Target, pyrroline-5-carboxylate reductase from Enterobacteriaceae: MEKKIGFIGCGNMGKAILGGLIASGQVLPGQIWVYTPSPDKVAALHDQYGINAAQNAQEVAQIADIVFGAVKPGIMVKVLSEISSSLNKDSLVVSIAAGVTLDQLARALGHDRKIIRAMPNTPSLVNAGMTSVTPNALVNAGRYS

Starting antibody Fv, heavy and light variable domains: VH: QVQLQESGPGLVKPSETLSLTCTVSGFSVSDRDLHWVRQAPGKGLEWLGVIENPDDTDYNTPFTSRLTISVDTSKNQFSLKLSSVTAADTAVYYCARLLTPDGDHWGQGTLVTVSS VL: EIVLTQSPDFQSVTPKEKVTITCRASQSVITDLHWYQQKPDQSPKLLIKHATKLVSGIPSRFSGSGSGTDFTLTINSLEAEDAATYYCQQDLIDPFTFGQGTKLEIK

This is the structural model for those sequences.
Amino acid sequence: MEKKIGFIGCGNMGKAILGGLIASGQVLPGQIWVYTPSPDKVAALHDQYGINAAQNAQEVAQIADIVFGAVKPGIMVKVLSEISSSLNKDSLVVSIAAGVTLDQLARALGHDRKIIRAMPNTPSLVNAGMTSVTPNALVNAGRYS
Amino acid sequence: QVQLQESGPGLVKPSETLSLTCTVSGFSVSDRDLHWVRQAPGKGLEWLGVIENPDDTDYNTPFTSRLTISVDTSKNQFSLKLSSVTAADTAVYYCARLLTPDGDHWGQGTLVTVSS
Amino acid sequence: EIVLTQSPDFQSVTPKEKVTITCRASQSVITDLHWYQQKPDQSPKLLIKHATKLVSGIPSRFSGSGSGTDFTLTINSLEAEDAATYYCQQDLIDPFTFGQGTKLEIK
Repeated sequence: MEKKIGFIGCGNMGKAILGGLIASGQVLPGQIWVYTPSPDKVAALHDQYGINAAQNAQEVAQIADIVFGAVKPGIMVKVLSEISSSLNKDSLVVSIAAGVTLDQLARALGHDRKIIRAMPNTPSLVNAGMTSVTPNALVNAGRYS
Repeated sequence: QVQLQESGPGLVKPSETLSLTCTVSGFSVSDRDLHWVRQAPGKGLEWLGVIENPDDTDYNTPFTSRLTISVDTSKNQFSLKLSSVTAADTAVYYCARLLTPDGDHWGQGTLVTVSS
Repeated sequence: EIVLTQSPDFQSVTPKEKVTITCRASQSVITDLHWYQQKPDQSPKLLIKHATKLVSGIPSRFSGSGSGTDFTLTINSLEAEDAATYYCQQDLIDPFTFGQGTKLEIK
């Protein structure tokens, strides 16, 4: 079964991950749903990559098996709290926000949730790690709460 | 029809605040990412910053302490304030929507000269 | 910050010739590199988005290629109206940055 991948937010690191997943050929654009508060950003991503533009963060949470939290650190906990009830039972949440701890994420999402903190600030993640950013690579890099 | 138009004083004294307004038509300022870009005479383009949704701004690093970008939804305008200006801030200032599905949209640019 | 370095800085060219301008990024921008044309006393105009995609309304003599760190803008048969300054720009990583520009003049 092909995994459905969601992005809630799509800042610089989120865009780098999304672009790298598609460029690797391991994920098709049709497997990806994106929501951002900026309509221009979502429209540009759809135009550039052919991903599915979601109408809100809850739609992403309901559809995706893997959800990237790619909003700014200051709003990450709030956004994840608001969508936690919309997430699929077995979905994986990947946070790429610097400075948001696993404890903060677990409090927002529930301590039973599979949560990974990715390393969001390395150019090598964009260049070298993007071709190897798969579910296995993300799980190896992450933490569970 | 999408249009952006810069307006404001063409001459600003050193140490004062440069203030520009971009008036837009054909879309709502609250629905789009809005950029300021400048170009010193004879020089290249320099990105200053963006406002995404009225409360979400990102500024280029040299400007973080001096630059404010804001929106006025009632007038469908967004603005730039750059404090403590020097001659180095003399440039043509552009407001823009960048890289939409329909391409890009720029104002015509306005020259601001910083001089005593 | 990603530095974009264009080559050449300046080129004097004959109409109908093929022109190539390069842009090298200090680190990978994947395909998030765009090309602008700016004629004297005018605003910049987007030519190529996402390294290779020609913008609607831009003449087909313009094309873009490359990915990662090395990008090329090509004008296959230069016309007099193409005399302008050309900039590459990346928007993968904040701050957005522009190359220093390449000025084309007609011989």

The site is largely helical. The heavy chain faces target Ser38, Asp40, Lys41, Ala43 and Lys72, the light chain faces target Asn12, Lys15 and Gln48, and both reach target Asp47. Below, binder residues are labelled heavy or light, and all others belong to the target. Numbering runs sequentially along each chain and follows no antibody scheme.

All structures and binding outcomes here are computational estimates, and none has been measured. Each step is built on the best design so far and compared with it.

## Step 1: light 91

The change is serine in place of light Asp91, a CDR-L3 residue that forms a salt bridge with Lys15. Once it is introduced, the antibody is predicted to become a much tighter binder, and the change is carried forward.

A backbone hydrogen bond to Lys15 replaces the salt bridge, and light Ile30 comes to rest on Gly19. A small neutral residue may be cheaper to desolvate here and may let the light chain sit better against the helix.

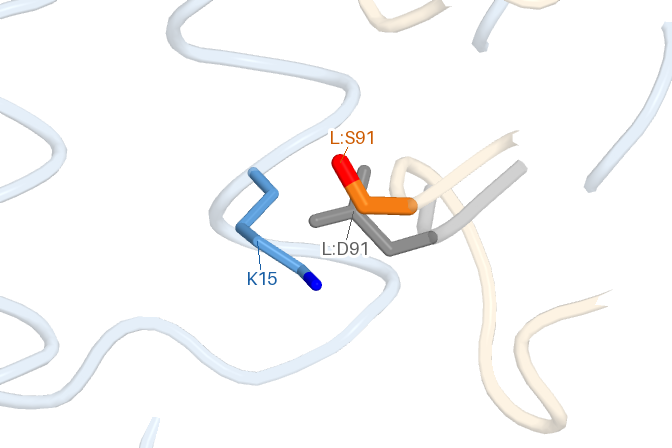
Serine in place of light Asp91 beside Lys15, with the old side chain gray, the new one orange and the target blue. The close-ups each come from a single predicted structure, whose polar contacts are dashed; the text goes by what most predictions agree on, which may be fewer bonds.

## Step 2: heavy 33 and light 28

This step puts methionine in place of heavy Asp33 and histidine in place of light Ser28. The aspartate, in CDR-H1, hydrogen-bonds to Ser38 and lies against Asp40 despite their like charges, making a backbone hydrogen bond to it. The serine, in CDR-L1, grazes Val126 and Asn127. On this prediction, the pair would make binding weaker, and it is set aside.

Methionine keeps the Asp40 contacts and reaches Lys41 but loses the Ser38 bond, while heavy Asp31 gains a backbone bond to Ser38. Histidine lies against Val126. The loss cannot be assigned to either change alone.

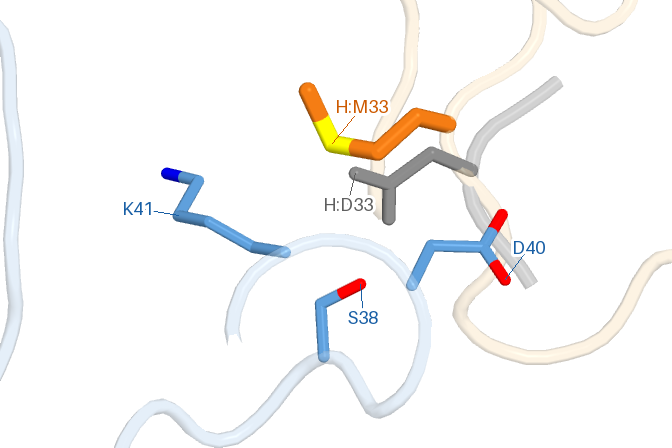
Methionine in place of heavy Asp33, with Ser38, Asp40 and Lys41.

## Step 3: heavy 31 and 32

CDR-H1 receives asparagine in place of heavy Asp31, which skims Pro39 and Asp40, and serine in place of heavy Arg32, which lies against Asp40 in a salt bridge. If both changes are made, predicted binding goes up, and both are kept.

The new residues make only marginal contact. The gains lie elsewhere: light Ile30 meets Ala16, and light Lys53 hydrogen-bonds to the backbone of Asp47 and Gln48. A small shift in docking may be responsible, since the local contacts do not explain the improvement.

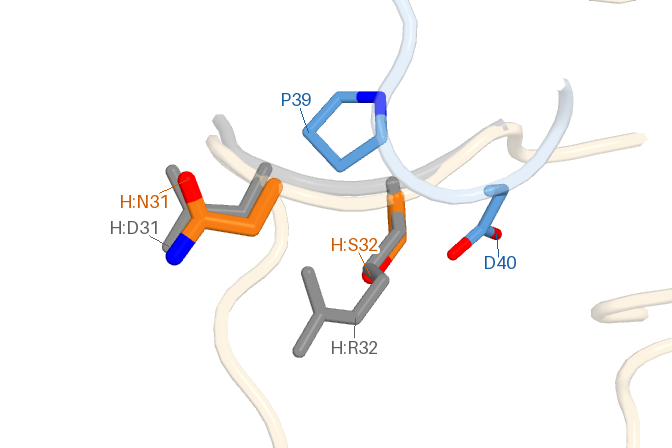
Asparagine in place of heavy Asp31 and serine in place of heavy Arg32, with Pro39 and Asp40.

## Step 4: heavy 33

Threonine goes in place of heavy Asp33, the partner of Ser38 and Asp40. The computed annotation for this change is affinity-reducing, so aspartate stays.

Threonine preserves both hydrogen bonds but no longer packs against Asp40, and the light chain gains some contacts while losing others. Relieving the apparent repulsion with Asp40 seems not to repay the loss of aspartate's fit.

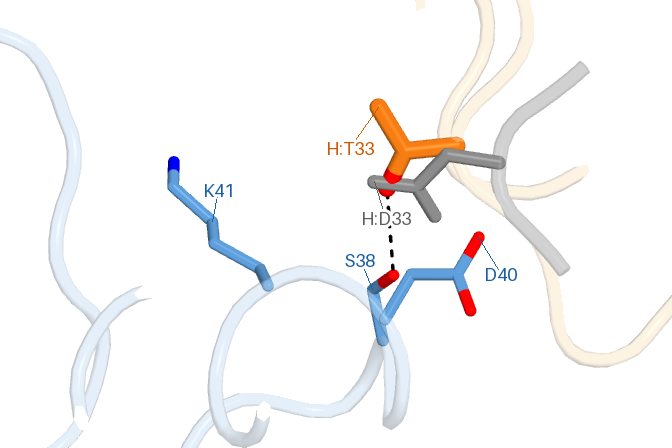
Threonine in place of heavy Asp33, with Ser38, Asp40 and Lys41.

## Step 5: light 31

The change is isoleucine in place of light Thr31, a CDR-L1 residue in faint contact with Gln48 and Tyr49. It is worth noting because it impairs modelled binding, and it is not kept.

Isoleucine packs against both residues, but light Ile30 leaves Ala16 and light Lys53 loses its bond to the Gln48 backbone. The added bulk may displace its neighbours.

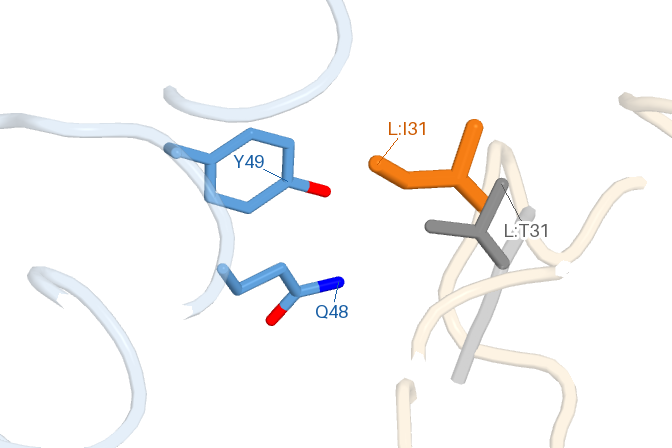
Isoleucine in place of light Thr31, with Gln48 and Tyr49.

## Step 6: light 32 and 49

Serine goes in place of light Asp32, which hydrogen-bonds to Gln48 from CDR-L1, and histidine in place of light Lys49, a framework residue salt-bridged to Asp47. Once these are introduced, the antibody is expected to become a much weaker binder, and the pair is dropped.

Serine retains the Gln48 bond, whereas histidine hardly reaches Asp47. Being shorter and mostly uncharged, histidine is a poor substitute for lysine. The lost salt bridge is a plausible cause, although this step alone cannot separate the changes.

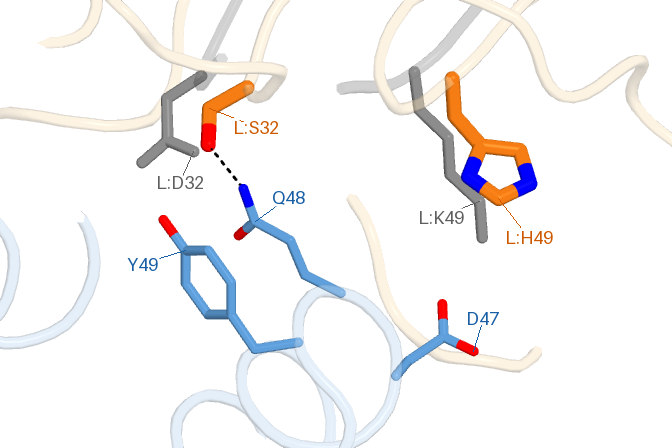
Serine in place of light Asp32 and histidine in place of light Lys49, with Asp47, Gln48 and Tyr49.

## Step 7: heavy 33

This step puts serine in place of heavy Asp33, which bonds to Ser38 and rests on Asp40. On this prediction, the change would make binding weaker, and it is not adopted.

Like threonine, serine keeps both hydrogen bonds and loses the packing against Asp40. Heavy Glu52 also trades its Lys41 salt bridge for a hydrogen bond to Ser38. Hydrogen bonding alone appears insufficient at this position.

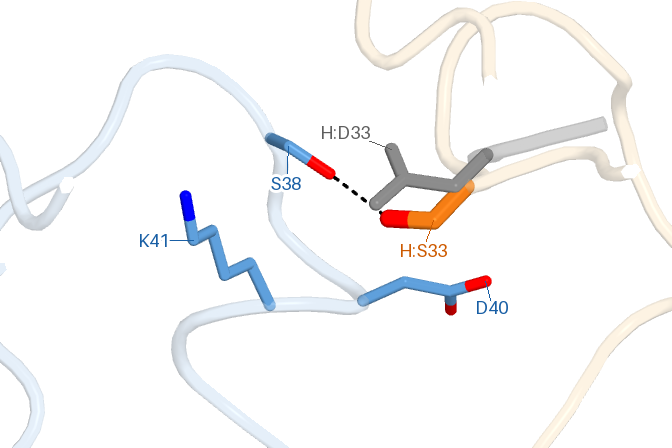
Serine in place of heavy Asp33, with Ser38, Asp40 and Lys41.

## Step 8: light 93

Serine goes in place of light Ile93, which rests on Asn12 from CDR-L3. If this change is made, predicted binding stays about level, and the best design so far stands.

Serine hydrogen-bonds to Asn12, while light Lys53 loses its bonds to the backbone of Asp47 and Gln48. Asn12 seems to accept either a polar or a nonpolar partner.

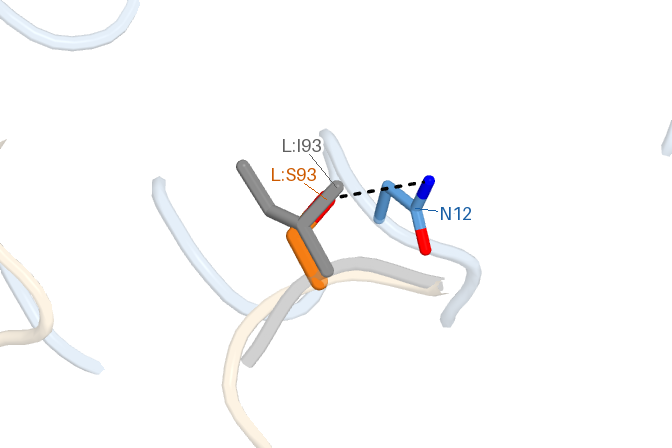
Serine in place of light Ile93, with Asn12.

## Step 9: heavy 33

The change is histidine in place of heavy Asp33, at its contact with Ser38 and Asp40. Its computed annotation is strongly affinity-reducing, and it is discarded.

Histidine keeps the backbone bond to Asp40 and lies against Asp40 and Lys41, but the Ser38 bond disappears. Light-chain contacts with Lys15, Ala16 and the Gln48 backbone are also lost, suggesting that the ring disturbs the wider fit.

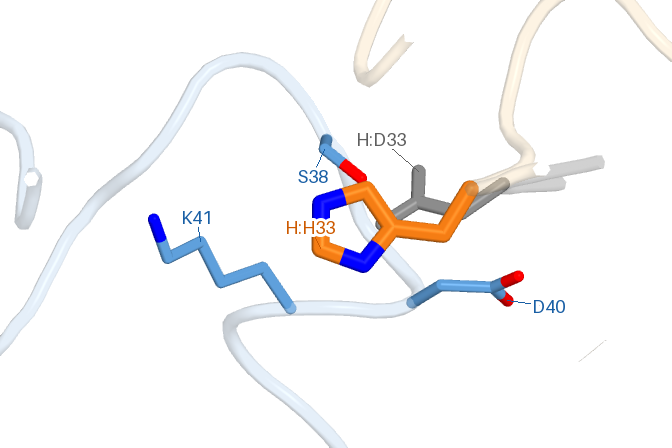
Histidine in place of heavy Asp33, with Ser38, Asp40 and Lys41.

## Step 10: heavy 97 and light 32

Leucine goes in place of heavy Arg97, the CDR-H3 salt-bridge partner of Asp40, and isoleucine in place of light Asp32, which hydrogen-bonds to Gln48. The pair merits attention because it greatly impairs predicted binding, and neither change is kept.

The complex cannot be modelled reliably, so the new contacts are unknown. Neither hydrocarbon side chain could reproduce the polar interaction it replaces, which may account for the loss.

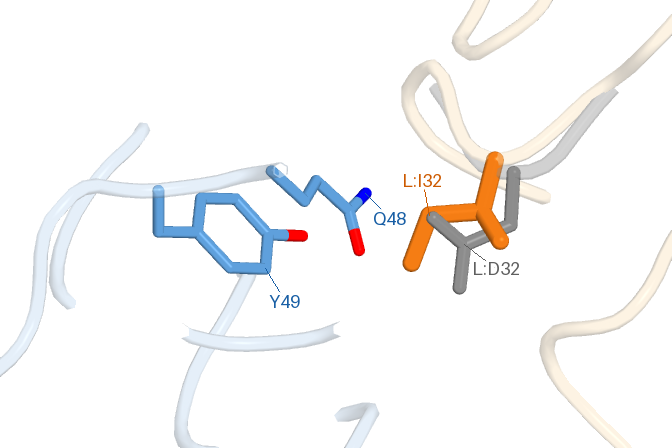
Isoleucine in place of light Asp32, laid onto the earlier design's pose, with Gln48 and Tyr49.

## Step 11: light 94

This step puts glutamate in place of light Asp94, which makes a backbone hydrogen bond to Asn12. Once it is introduced, the antibody is predicted to bind neither appreciably more tightly nor more weakly, and aspartate is retained.

The bond persists, although light Ile30 leaves Ala16. Conserved charge and a contact made through the backbone probably explain the tolerance.

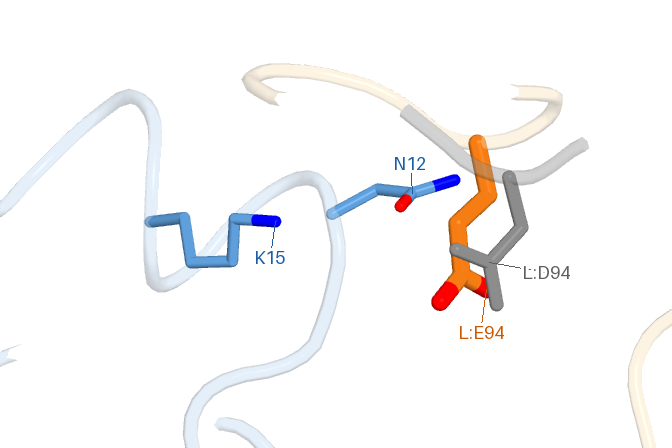
Glutamate in place of light Asp94, with Asn12 and Lys15.

## Step 12: heavy 31 and 33

Isoleucine goes in place of heavy Asn31, which brushes Pro39 and Asp40, and tyrosine in place of heavy Asp33, which bonds to Ser38 and Asp40. On this prediction, the pair would make binding much weaker, and it is set aside.

Isoleucine rests on Pro39 and makes a backbone bond to Ser38. Tyrosine keeps the backbone bond to Asp40, but its packing moves to Lys41 and it lacks aspartate's Ser38 bond. Several light-chain contacts also lapse, so the bulkier loop may seat the antibody less well.

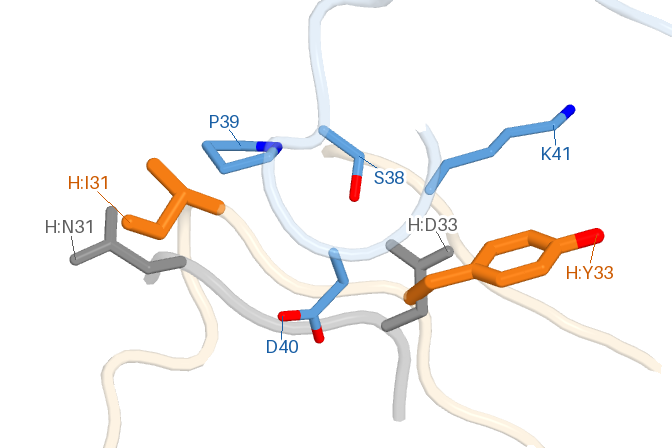
Isoleucine in place of heavy Asn31 and tyrosine in place of heavy Asp33, with Ser38, Pro39, Asp40 and Lys41.

## Step 13: light 32

Serine in place of light Asp32, a hydrogen-bond partner of Gln48, is now the sole change. If it is made in this binder, predicted binding goes up, and it is carried forward.

Serine keeps the Gln48 bond. Light Thr31 gains a hydrogen bond to Gln48, light His50 one to Asp47, and light Asp94 a salt bridge to Lys15, while the Ala16 contact and the backbone bonds of light Lys53 are lost. A smaller, neutral residue may let its neighbours engage better. Step 6 differs only by histidine in place of light Lys49, so that change accounts for the large predicted loss there.

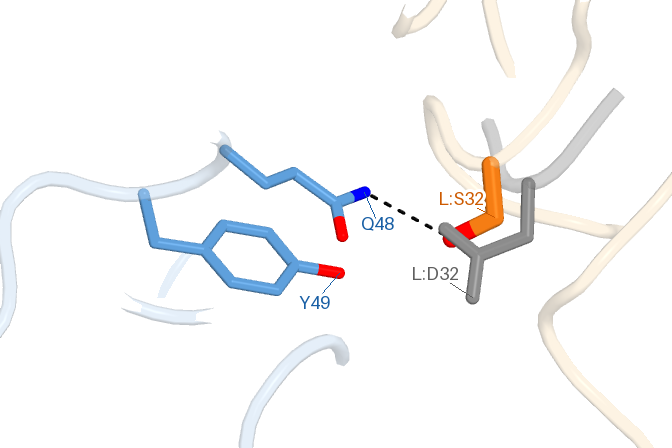
Serine in place of light Asp32, with Gln48 and Tyr49.

## Step 14: light 32 and 92

Valine goes in place of light Ser32, which bonds to Gln48, and tyrosine in place of light Leu92, which packs against Lys15 and makes a backbone bond to it. The computed annotation for the pair is roughly affinity-neutral, and it is not adopted.

Valine lies against Gln48 and Tyr49, tyrosine bonds to the Ala16 backbone, and light Ile30 reaches Ala23. These gains may offset the loss of the old residues' contacts and of the bonds from light His50 to Asp47 and light Ser91 to Lys15.

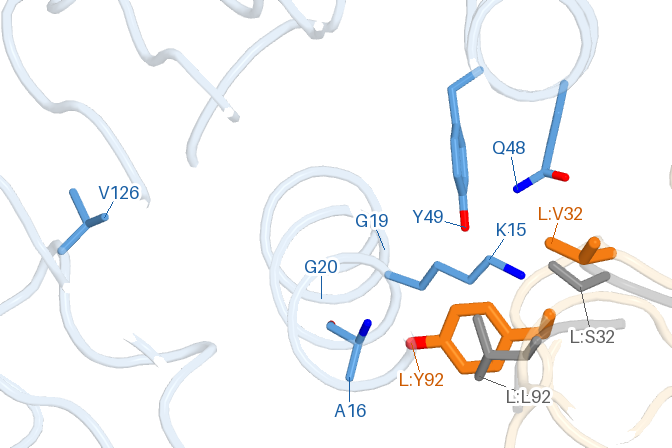
Valine in place of light Ser32 and tyrosine in place of light Leu92, with target residues including Lys15, Ala16, Gln48 and Tyr49.

## Step 15: heavy 33 and light 30

This step combines tyrosine in place of heavy Asp33, the partner of Ser38 and Asp40, with glycine in place of light Ile30, which covers Gly19. The pair is of interest because it severely impairs modelled binding, and it is dropped.

No dependable bound arrangement emerges. Glycine has no side chain to cover Gly19 and may loosen CDR-L1, so both chains could be losing support at once.

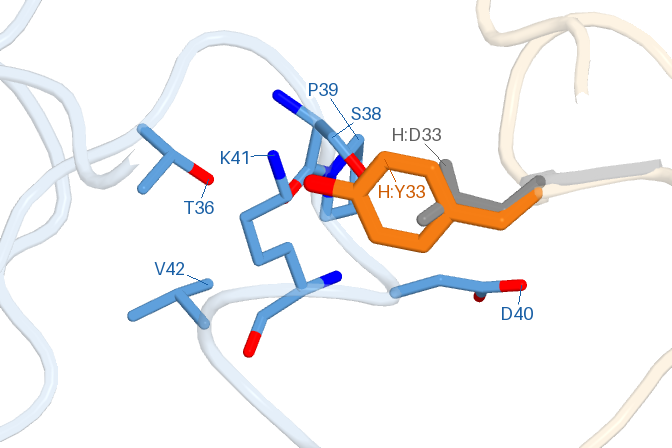
Tyrosine in place of heavy Asp33, laid onto the earlier design's pose, with target residues including Ser38, Asp40 and Lys41.

## Step 16: light 30

Glutamate goes in place of light Ile30, which sits against Gly19. Once it is introduced, the antibody is expected to become a weaker binder, so isoleucine stays.

Glutamate still covers Gly19 and adds a hydrogen bond to Tyr49. The cost of desolvating a carboxylate against this helix face probably exceeds the value of that bond.

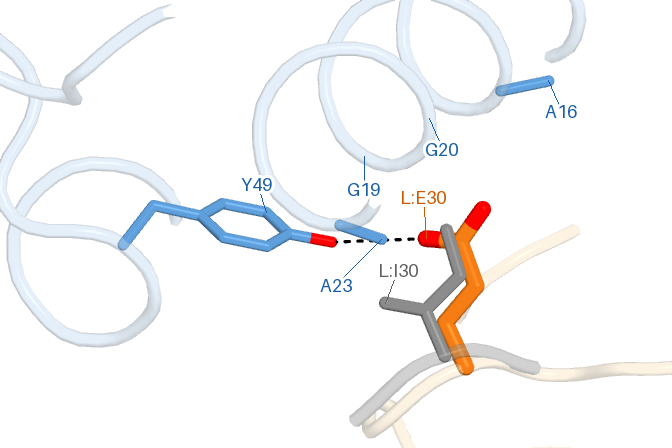
Glutamate in place of light Ile30, with Ala16, Gly19, Gly20, Ala23 and Tyr49.

## Step 17: heavy 33

The sole change is tyrosine in place of heavy Asp33, which bonds to Ser38 and rests on Asp40. On this prediction, it would make binding weaker, and it is not kept.

Tyrosine makes backbone bonds to Ser38 and Asp40 and packs against Lys41 instead of Asp40. Light Thr31 loses its Gln48 bond, and light Leu92 its packing on Lys15, so the ring may shift the whole interface. The larger loss in step 15 implies that glycine in place of light Ile30 adds a penalty there.

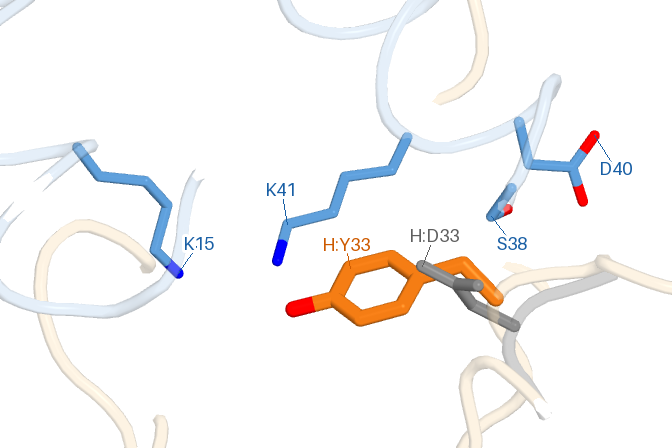
Tyrosine in place of heavy Asp33, with Lys15, Ser38, Asp40 and Lys41.

## The resulting design and the target's preferences

The best design overall is that of step 13: VH: QVQLQESGPGLVKPSETLSLTCTVSGFSVSNSDLHWVRQAPGKGLEWLGVIENPDDTDYNTPFTSRLTISVDTSKNQFSLKLSSVTAADTAVYYCARLLTPDGDHWGQGTLVTVSS VL: EIVLTQSPDFQSVTPKEKVTITCRASQSVITSLHWYQQKPDQSPKLLIKHATKLVSGIPSRFSGSGSGTDFTLTINSLEAEDAATYYCQQSLIDPFTFGQGTKLEIK

It carries asparagine in place of heavy Asp31 and serine in place of each of heavy Arg32, light Asp32 and light Asp91. Its predicted binding is far better than that of the start, and its interface is modelled with confidence.

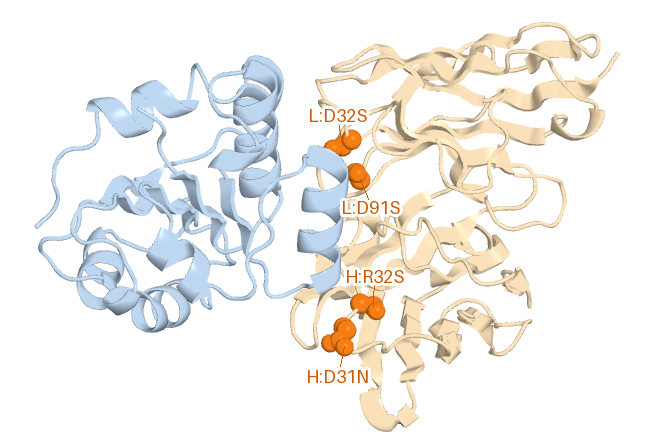
The final complex, with the target pale blue, the binder pale orange and the side chains that differ from the start as orange spheres.

The predictions favor a largely polar interface with well-placed charges. On the heavy side, heavy Arg97 pairs with Asp40, heavy Glu52 with Lys41 and heavy Asp56 with Lys72, although none is tested alone. Heavy Asp33 is preferred over every replacement tried, despite neighbouring Asp40. Only aspartate combines a side-chain bond to Ser38 with packing against Asp40, which may explain why both hydroxyl and bulky residues fare worse.

On the light side, the predictions favor the positive charge of light Lys49 opposite Asp47, which light His50 and light Lys53 also engage. They favor hydrophobic light Ile30 over Gly19, small polar light Thr31 and light Ser32 beside Gln48, and neutral light Ser91 beside Lys15. Light positions 93 and 94, facing Asn12, tolerate the changes tried.

The changes to avoid are replacing heavy Asp33, giving up the salt bridge of light Lys49, adding hydrophobic bulk at light position 31, and placing an acid or glycine at light position 30. An extra contact is not in itself a gain: predicted binding falls in several steps that add one and rises in two that give up a salt bridge.